Mutating a nanobody against a HicA family toxin

The starting design is a nanobody set against a bacterial HicA family toxin from a type II toxin-antitoxin system. Its CDR1, CDR2 and nearby framework lie along a helix near the toxin's N-terminus, while CDR3 reaches from that helix to a loop near the C-terminus. All structures and effects described here come from a model and have not been verified by experiment.

Target: MTRKAKLYAKARVNPRGLRFAEFVALVKAFGFAFDHQTGSHRIHKHATIGRIVNVQPASDGKAKAVQVRAFLAIIERYGLSLEDEG

Starting nanobody: QVQLVESGGGSVQAGGSLRLSCVASGDIRDFFFVGWFRQAPGKEREGVAALSARNGPKYYADSVKGRFTVSLDNAKNTVYLQMNSLKPEDTALYYCAALELIPLSKHRYLYKDYWGQGTQVTVSA

Predicted complex (target, then binder):
Amino acid sequence: MTRKAKLYAKARVNPRGLRFAEFVALVKAFGFAFDHQTGSHRIHKHATIGRIVNVQPASDGKAKAVQVRAFLAIIERYGLSLEDEG
Amino acid sequence: QVQLVESGGGSVQAGGSLRLSCVASGDIRDFFFVGWFRQAPGKEREGVAALSARNGPKYYADSVKGRFTVSLDNAKNTVYLQMNSLKPEDTALYYCAALELIPLSKHRYLYKDYWGQGTQVTVSA
């Protein structure tokens, strides 16, 4: 089952087209867990590598493209594994 | 190992069309996604279009939707990018890329990227 891998491919080709809920699901699929919220910032943390990912919705219900690109850079830099249960 | 070789780049005037080809040395069906990225001088590499080799979704950057079409010919191990209504802002080095998912366990995967060397597309006003 490859639903999260499809979201990963979508994010790589069109980060602007990723919906907020899709981005949250993808962040979690790469091993990040919700840690806390400060204002509009929803901070997710990866227990193993100690990095954080900030997730905020854009006004149109989509993810912020800059945050999607920063997340993708972390995945590439650390070689993180994807959990895809379907 | 796996090699990706692009061809079909060139110079055209705005409004013109080009068709890029990318031939894979391995079985292209072994990849989860194959597609195209581009990089203009002084800019970061960006996604253009990708598709699943197994009848899954196609994805496009917003800037190319309706103008570009990605497709696959499994028999020829080739992915194509049909580029219509080209604009000067489409000028870039176009890379073929493939995404392989490597299973670690039942539900966990690593991904591996493969990149071609690129083919230049130049669109003049």

Residues are numbered sequentially along each chain, not by an antibody scheme. The nanobody's Phe32, Phe33, Tyr59 and Leu99 cover the target helix from Ala5 to Val13, and its Asp113 forms a salt bridge with target Arg12. Its His107 and Tyr109 pair backbone to backbone with target Asp84 and Leu82. This design is the first baseline for comparison.

The first mutant changes CDR3: Tyr109 to Trp, Leu110 to Gln and Tyr111 to Leu. On the target, Tyr109 rests against Asp84, Leu110 against Ser81, and Tyr111 against Tyr8, Phe30 and Ile75. Predicted affinity increases greatly, and this mutant becomes the baseline. Trp109 keeps the backbone bond, Gln110 has no lasting partner, and Leu111 trades target Ile75 for Leu82. A smaller nonpolar residue may fit that hydrophobic patch better, though the credit cannot be divided among the mutations.

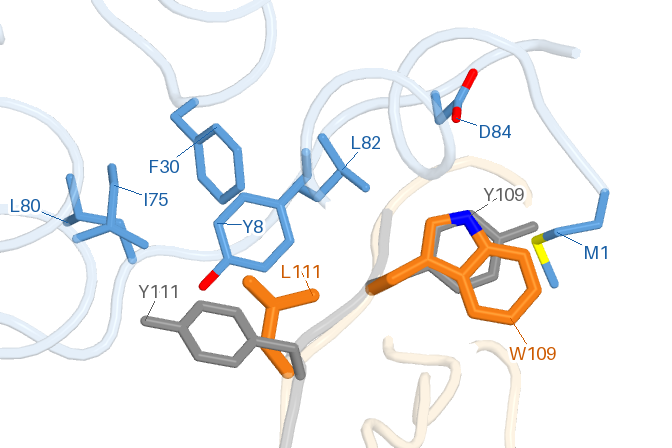
Tyr111 to Leu and Tyr109 to Trp near target Tyr8, Phe30, Leu82 and Asp84, with old side chains gray, new ones orange and target residues blue. Only one of the repeated predictions is pictured each time, with dashes for its possible hydrogen bonds; the discussion ignores those that don't recur across predictions.

Next come Trp109 to Met, at the backbone bond to target Leu82, and Leu111 to Val, in the hydrophobic patch. The mutant is a poorer predicted binder and is set aside. Met109 keeps the bond, while Val111 touches target Tyr8 and Phe30 but no longer Leu82. Either the lost aromatic ring or valine's branched shape could be responsible.

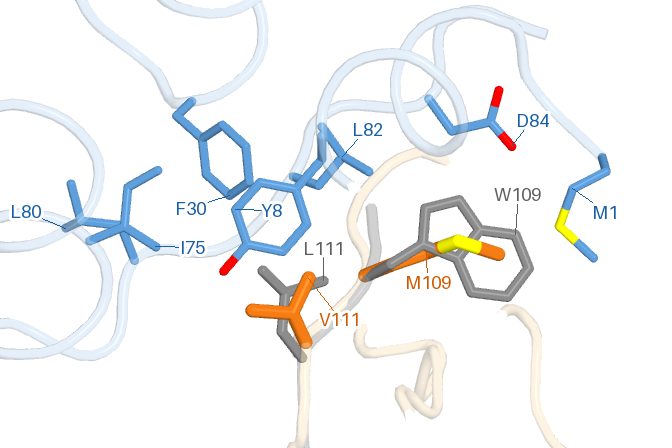
Leu111 to Val and Trp109 to Met near target Tyr8, Phe30 and Leu82.

Another mutant combines Phe33 to Trp, Tyr59 to Lys and Arg108 to Lys. Phe33 touches target Ala9 and Val13, and Arg108 hydrogen-bonds to target Ser81. Tyr59 covers target Ala9, Lys10 and Val13 and bonds to the backbone of Lys6. The modelled interface deteriorates sharply. Lys59 only grazes Val13, Trp33 retains just Ala9, and Lys108 loses the hydrogen bond. Nanobody Tyr60 also lets go of target Asn14. A flexible positive chain is probably a poor substitute for a ring on this lysine-rich helix.

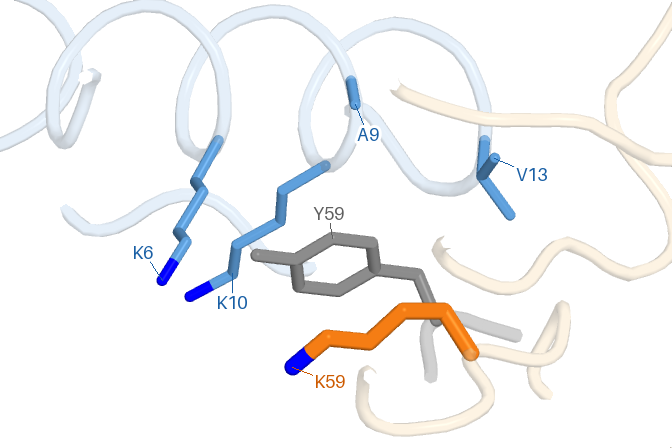
Tyr59 to Lys near target Lys6, Ala9, Lys10 and Val13.

Phe32 to Trp and Leu99 to Tyr enlarge residues that lie on target Ala5 and Lys6, and on target Tyr8, respectively. The calculation disfavors the pair. Tyr99 gains hydrogen bonds to the helix backbone, but Trp32 leaves the helix for target Met1. The new bonds may not repay that lost packing.

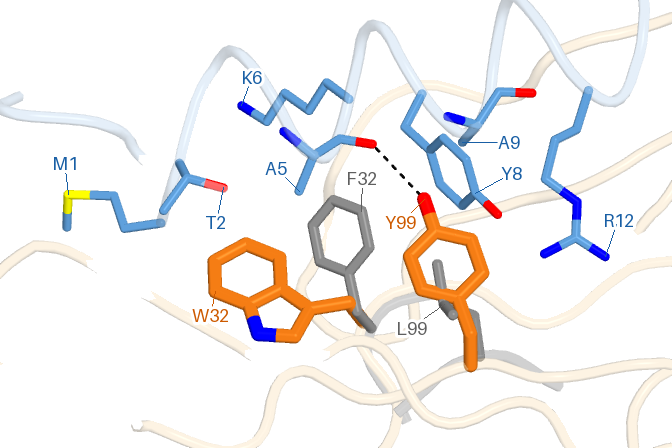
Phe32 to Trp and Leu99 to Tyr near target Met1, Ala5, Lys6, Tyr8 and Ala9.

Phe32 to Tyr, Tyr59 to Arg and Leu101 to Ser all alter residues facing the helix, where Leu101 touches target Ala5. Together they are predicted to be very harmful. The model cannot place this nanobody reliably, so there are no new contacts to interpret. Making several nonpolar contacts more polar at once is a plausible cause.

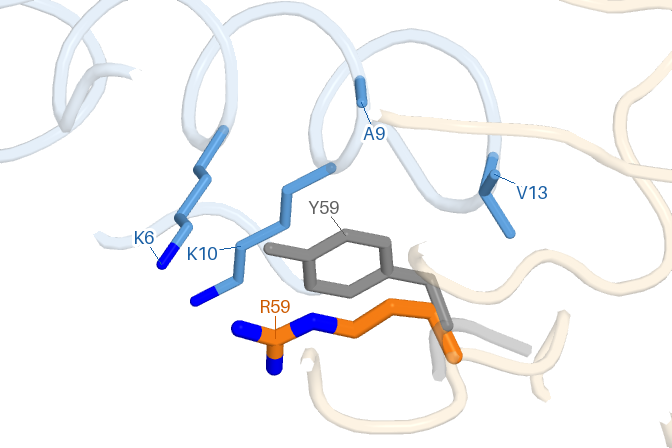
Tyr59 to Arg near target Lys6, Ala9, Lys10 and Val13.

Tyr59 to Arg, on the helix, is also tried with Leu111 to Met, in the hydrophobic patch. Predicted affinity decreases. Met111 keeps all of leucine's partners, whereas Arg59 loses target Ala9 and the bond to Lys6. Position 59 is therefore the likelier culprit.

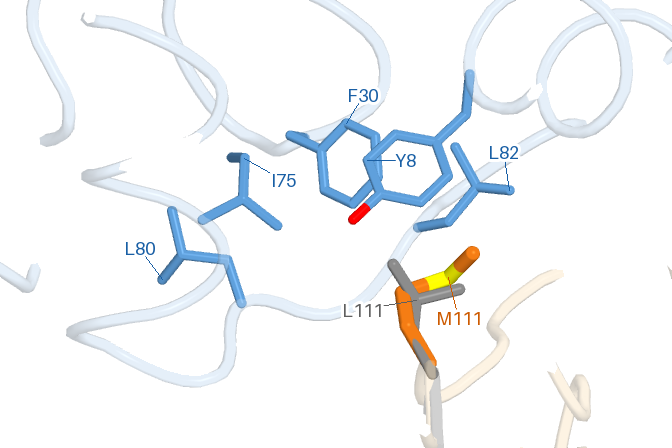
Leu111 to Met near target Tyr8, Phe30 and Leu82.

The next mutant carries Ala50 to Gly, Leu101 to Tyr and Arg108 to Pro. The old residues brush target Val13, touch Ala5 and bond to Ser81, respectively. It is a much poorer predicted binder. Tyr101 turns to target Leu82, Pro108 makes only faint contact, and nanobody His107 loses its backbone pairing with target Asp84. Proline restricts the backbone and may distort this stretch of CDR3, although the bulkier Tyr101 could contribute.

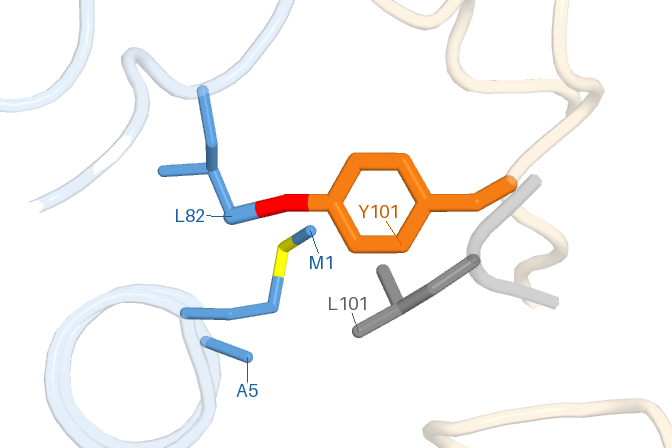
Leu101 to Tyr near target Met1, Ala5 and Leu82.

Tyr59 to Glu puts an acid in place of the ring on the helix. It comes with Asp113 to Gln, at a residue that pairs with target Arg12 but also lies near the like-charged Glu76. The modelled interface deteriorates. Glu59 loses target Ala9 and the Lys6 bond, and Gln113 exchanges the salt bridge for a hydrogen bond. Since mutants with either charge at 59 fare poorly, tyrosine's shape and chemistry probably matter more than matching charges.

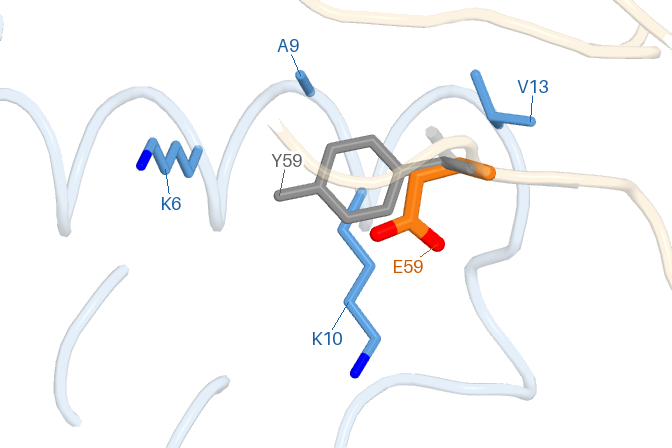
Tyr59 to Glu near target Lys6, Ala9, Lys10 and Val13.

Tyr59 to Phe removes the hydroxyl near target Lys6, joined by Leu101 to Asn beside target Ala5 and Trp109 to Met beside target Leu82. The calculation strongly disfavors this combination. Phe59 keeps its packing without the hydrogen bond, Asn101 leaves Ala5, and Met109 keeps its backbone bond while reaching target Met1. A ring at 59 is apparently not enough to rescue it, but no single cause stands out.

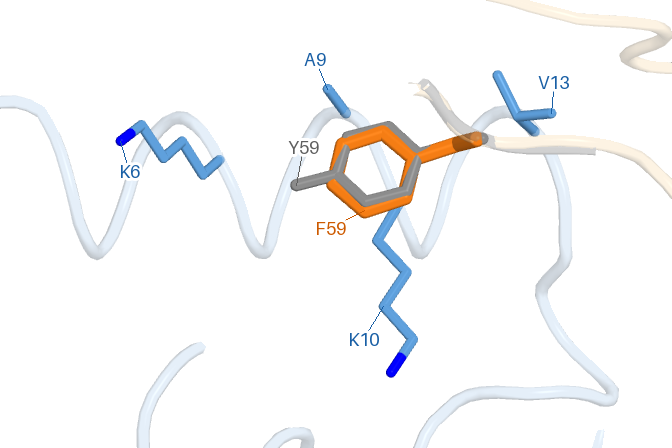
Tyr59 to Phe near target Lys6, Ala9, Lys10 and Val13.

Trp109 to Tyr restores the original residue at the backbone bond to target Leu82, and Leu111 to Pro changes the one lying on target Tyr8, Phe30 and Leu82. This mutant is a better predicted binder and becomes the baseline. Tyr109 regains target Asp84, and Pro111 sits on Tyr8 and Phe30. Proline packs well against aromatic rings and may also stiffen the loop. It gives up Leu82 just as valine does, so that contact seems dispensable. Gln110 now bonds to the backbone of target Gly79, but it does so in several disfavored mutants too.

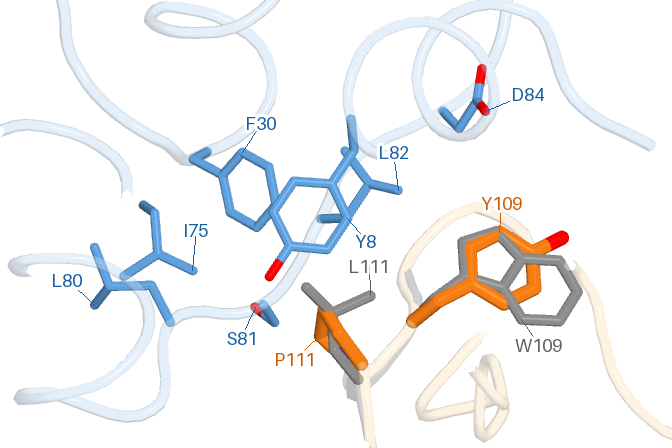
Leu111 to Pro and Trp109 to Tyr near target Tyr8, Phe30, Leu82 and Asp84.

On this baseline, Phe32 to Gly removes a ring touching target Met1, Ala5 and Lys6, and Leu104 to Phe enlarges a residue that skims target Ser81. Predicted affinity decreases steeply, and no dependable bound arrangement emerges. Stripping the side chain at 32 probably removes an anchor, though Phe104 may share the blame.

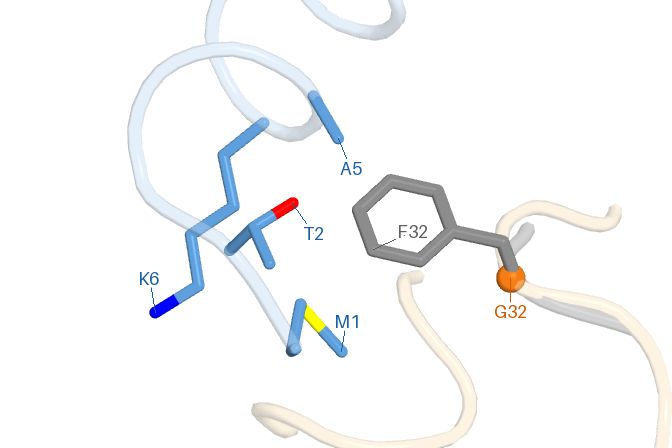
Phe32 to Gly, laid onto the baseline's pose, near target Met1, Thr2, Ala5 and Lys6.

Phe32 to Tyr, at that same spot, is combined with Arg108 to Ile, which faces target Ser81, and Gln110 to Tyr, at the bond to target Gly79. The set is predicted to be harmful. Tyr32 keeps its packing and adds hydrogen bonds to the backbone of target Thr2 and Lys6. Ile108 shifts to target Glu83, however, and Tyr110 touches Gly79 without bonding. The target's loop may prefer polar neighbors here.

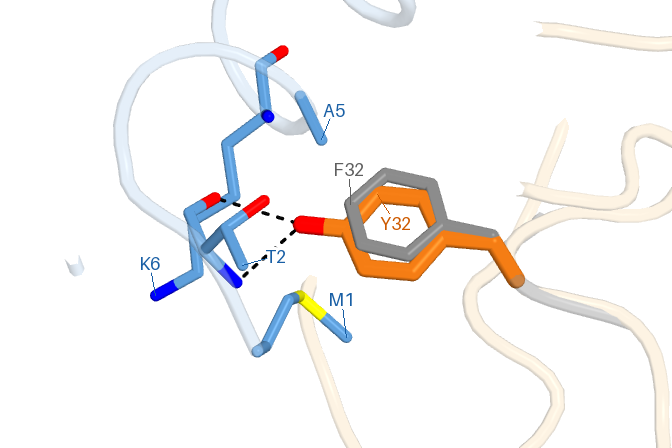
Phe32 to Tyr near target Met1, Thr2, Ala5 and Lys6.

Leu101 to Glu changes a residue now only lightly touching target Ala5, and Gln110 to Tyr again replaces the partner of target Gly79. The result is a far poorer predicted binder. Glu101 finds no salt bridge, and the Gly79 bond disappears. Nanobody Phe32 also loses target Lys6, and Tyr109 loses target Asp84. An unpaired charge in mostly nonpolar surroundings is likely to be costly.

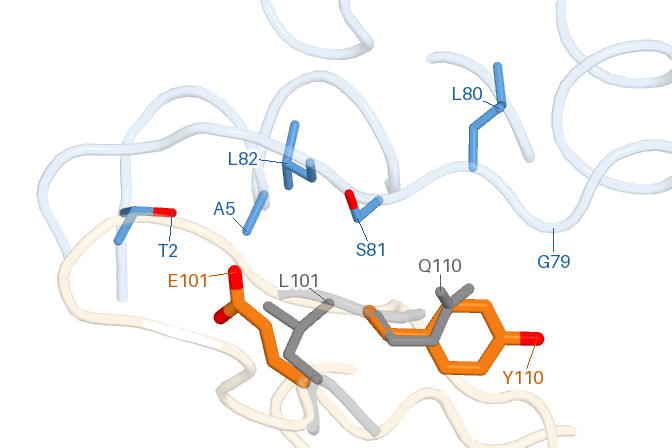
Leu101 to Glu and Gln110 to Tyr near target Thr2, Ala5, Gly79 and Leu82.

Phe33 to Trp, Ser52 to Tyr and Gly56 to Val all add bulk. Phe33 lies on target Ala9, Ser52 grazes target Met1, and Gly56 has no regular partner. The modelled interface deteriorates. Trp33 and Tyr52 both press on Ala9, while nanobody Tyr59 slides from target Ala9 and Lys10 toward Asn14, which loses its bond to nanobody Tyr60. The larger rings seem to crowd out existing contacts.

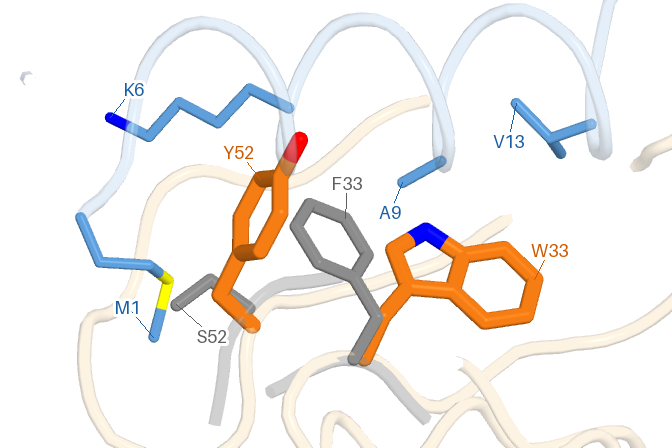
Phe33 to Trp and Ser52 to Tyr near target Met1, Lys6, Ala9 and Val13.

Pro57 to Met replaces a residue resting on target Lys6, and Leu101 to Ile reshapes the one near target Ala5. Predicted affinity decreases. Ile101 sits more firmly on Ala5, but Met57 makes no consistent contact and nanobody Tyr59 loses target Ala9. Proline may be holding CDR2 in a useful shape.

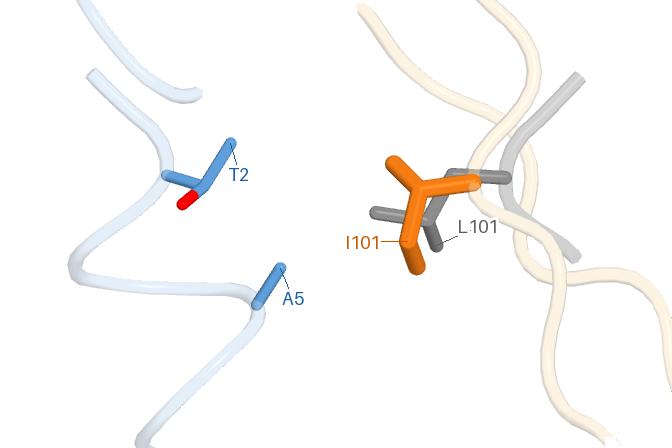
Leu101 to Ile near target Thr2 and Ala5.

Phe33 to Ile, over target Ala9, is paired with Gly56 to Asn, away from the contacts. The pair is predicted to be harmless but brings no clear gain, so the baseline stays. Ile33 still covers Ala9 and Asn56 finds no partner, suggesting that position 33 need not be aromatic.

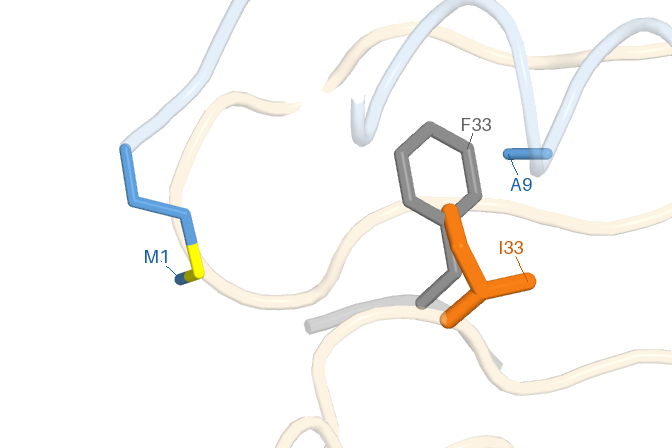
Phe33 to Ile near target Met1 and Ala9.

Leu101 to Val shortens the residue skimming target Ala5, and Tyr109 to Ser removes the ring lying on target Asp84. The calculation disfavors the mutant by a wide margin. Val101 still just reaches Ala5 and Ser109 keeps the backbone bond to target Leu82, but the Asp84 contact is gone and nanobody His107 loses target Glu85. The ring may support this whole segment, although every mutant that replaces Leu101 also does worse.

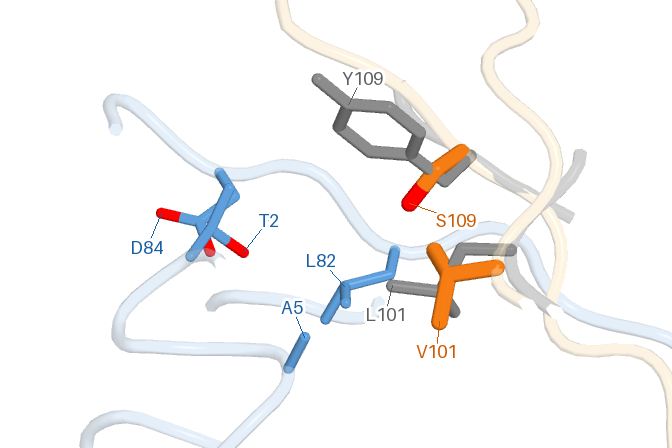
Tyr109 to Ser and Leu101 to Val near target Ala5, Leu82 and Asp84.

The best design overall is the baseline with Tyr109 restored, which differs from the start only by Leu110 to Gln and Tyr111 to Pro. It is a far better predicted binder than the start, and its interface is modelled with confidence.

Final nanobody: QVQLVESGGGSVQAGGSLRLSCVASGDIRDFFFVGWFRQAPGKEREGVAALSARNGPKYYADSVKGRFTVSLDNAKNTVYLQMNSLKPEDTALYYCAALELIPLSKHRYQPKDYWGQGTQVTVSA

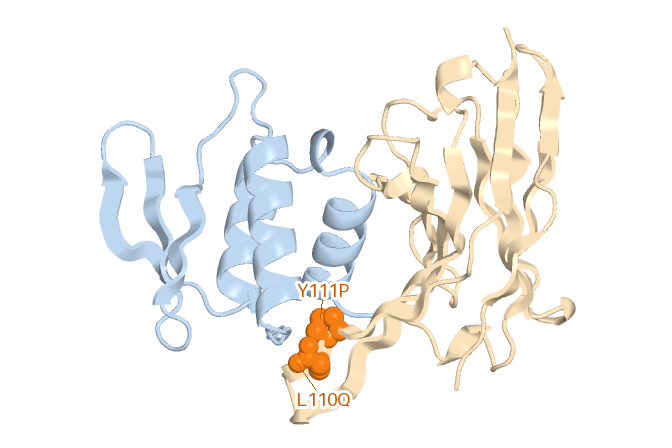
The whole final complex, with the target pale blue, the nanobody pale orange and the side chains that differ from the start as orange spheres.

Because the mutations come in groups, preferences at single positions remain inferences. Along the target helix, the predictions favor a nanobody with Phe32 over Ala5 and Lys6, Pro57 beside Lys6, and Tyr59 across Ala9, Lys10 and Val13. They also favor a moderate hydrophobic residue at 33, leucine at 99 and 101, and Asp113 opposite target Arg12. For the patch at target Tyr8 and Phe30, they favor a compact nonpolar residue at 111, with proline in the best design. Along the target's C-terminal loop, they favor intact backbone pairing from His107 and Tyr109, an aromatic ring at 109, and polar Arg108 and Gln110. They argue against charges at 59 or 101, proline at 108, cutting back the rings at 32 or 109, and adding bulk against the helix, even where it brings new hydrogen bonds.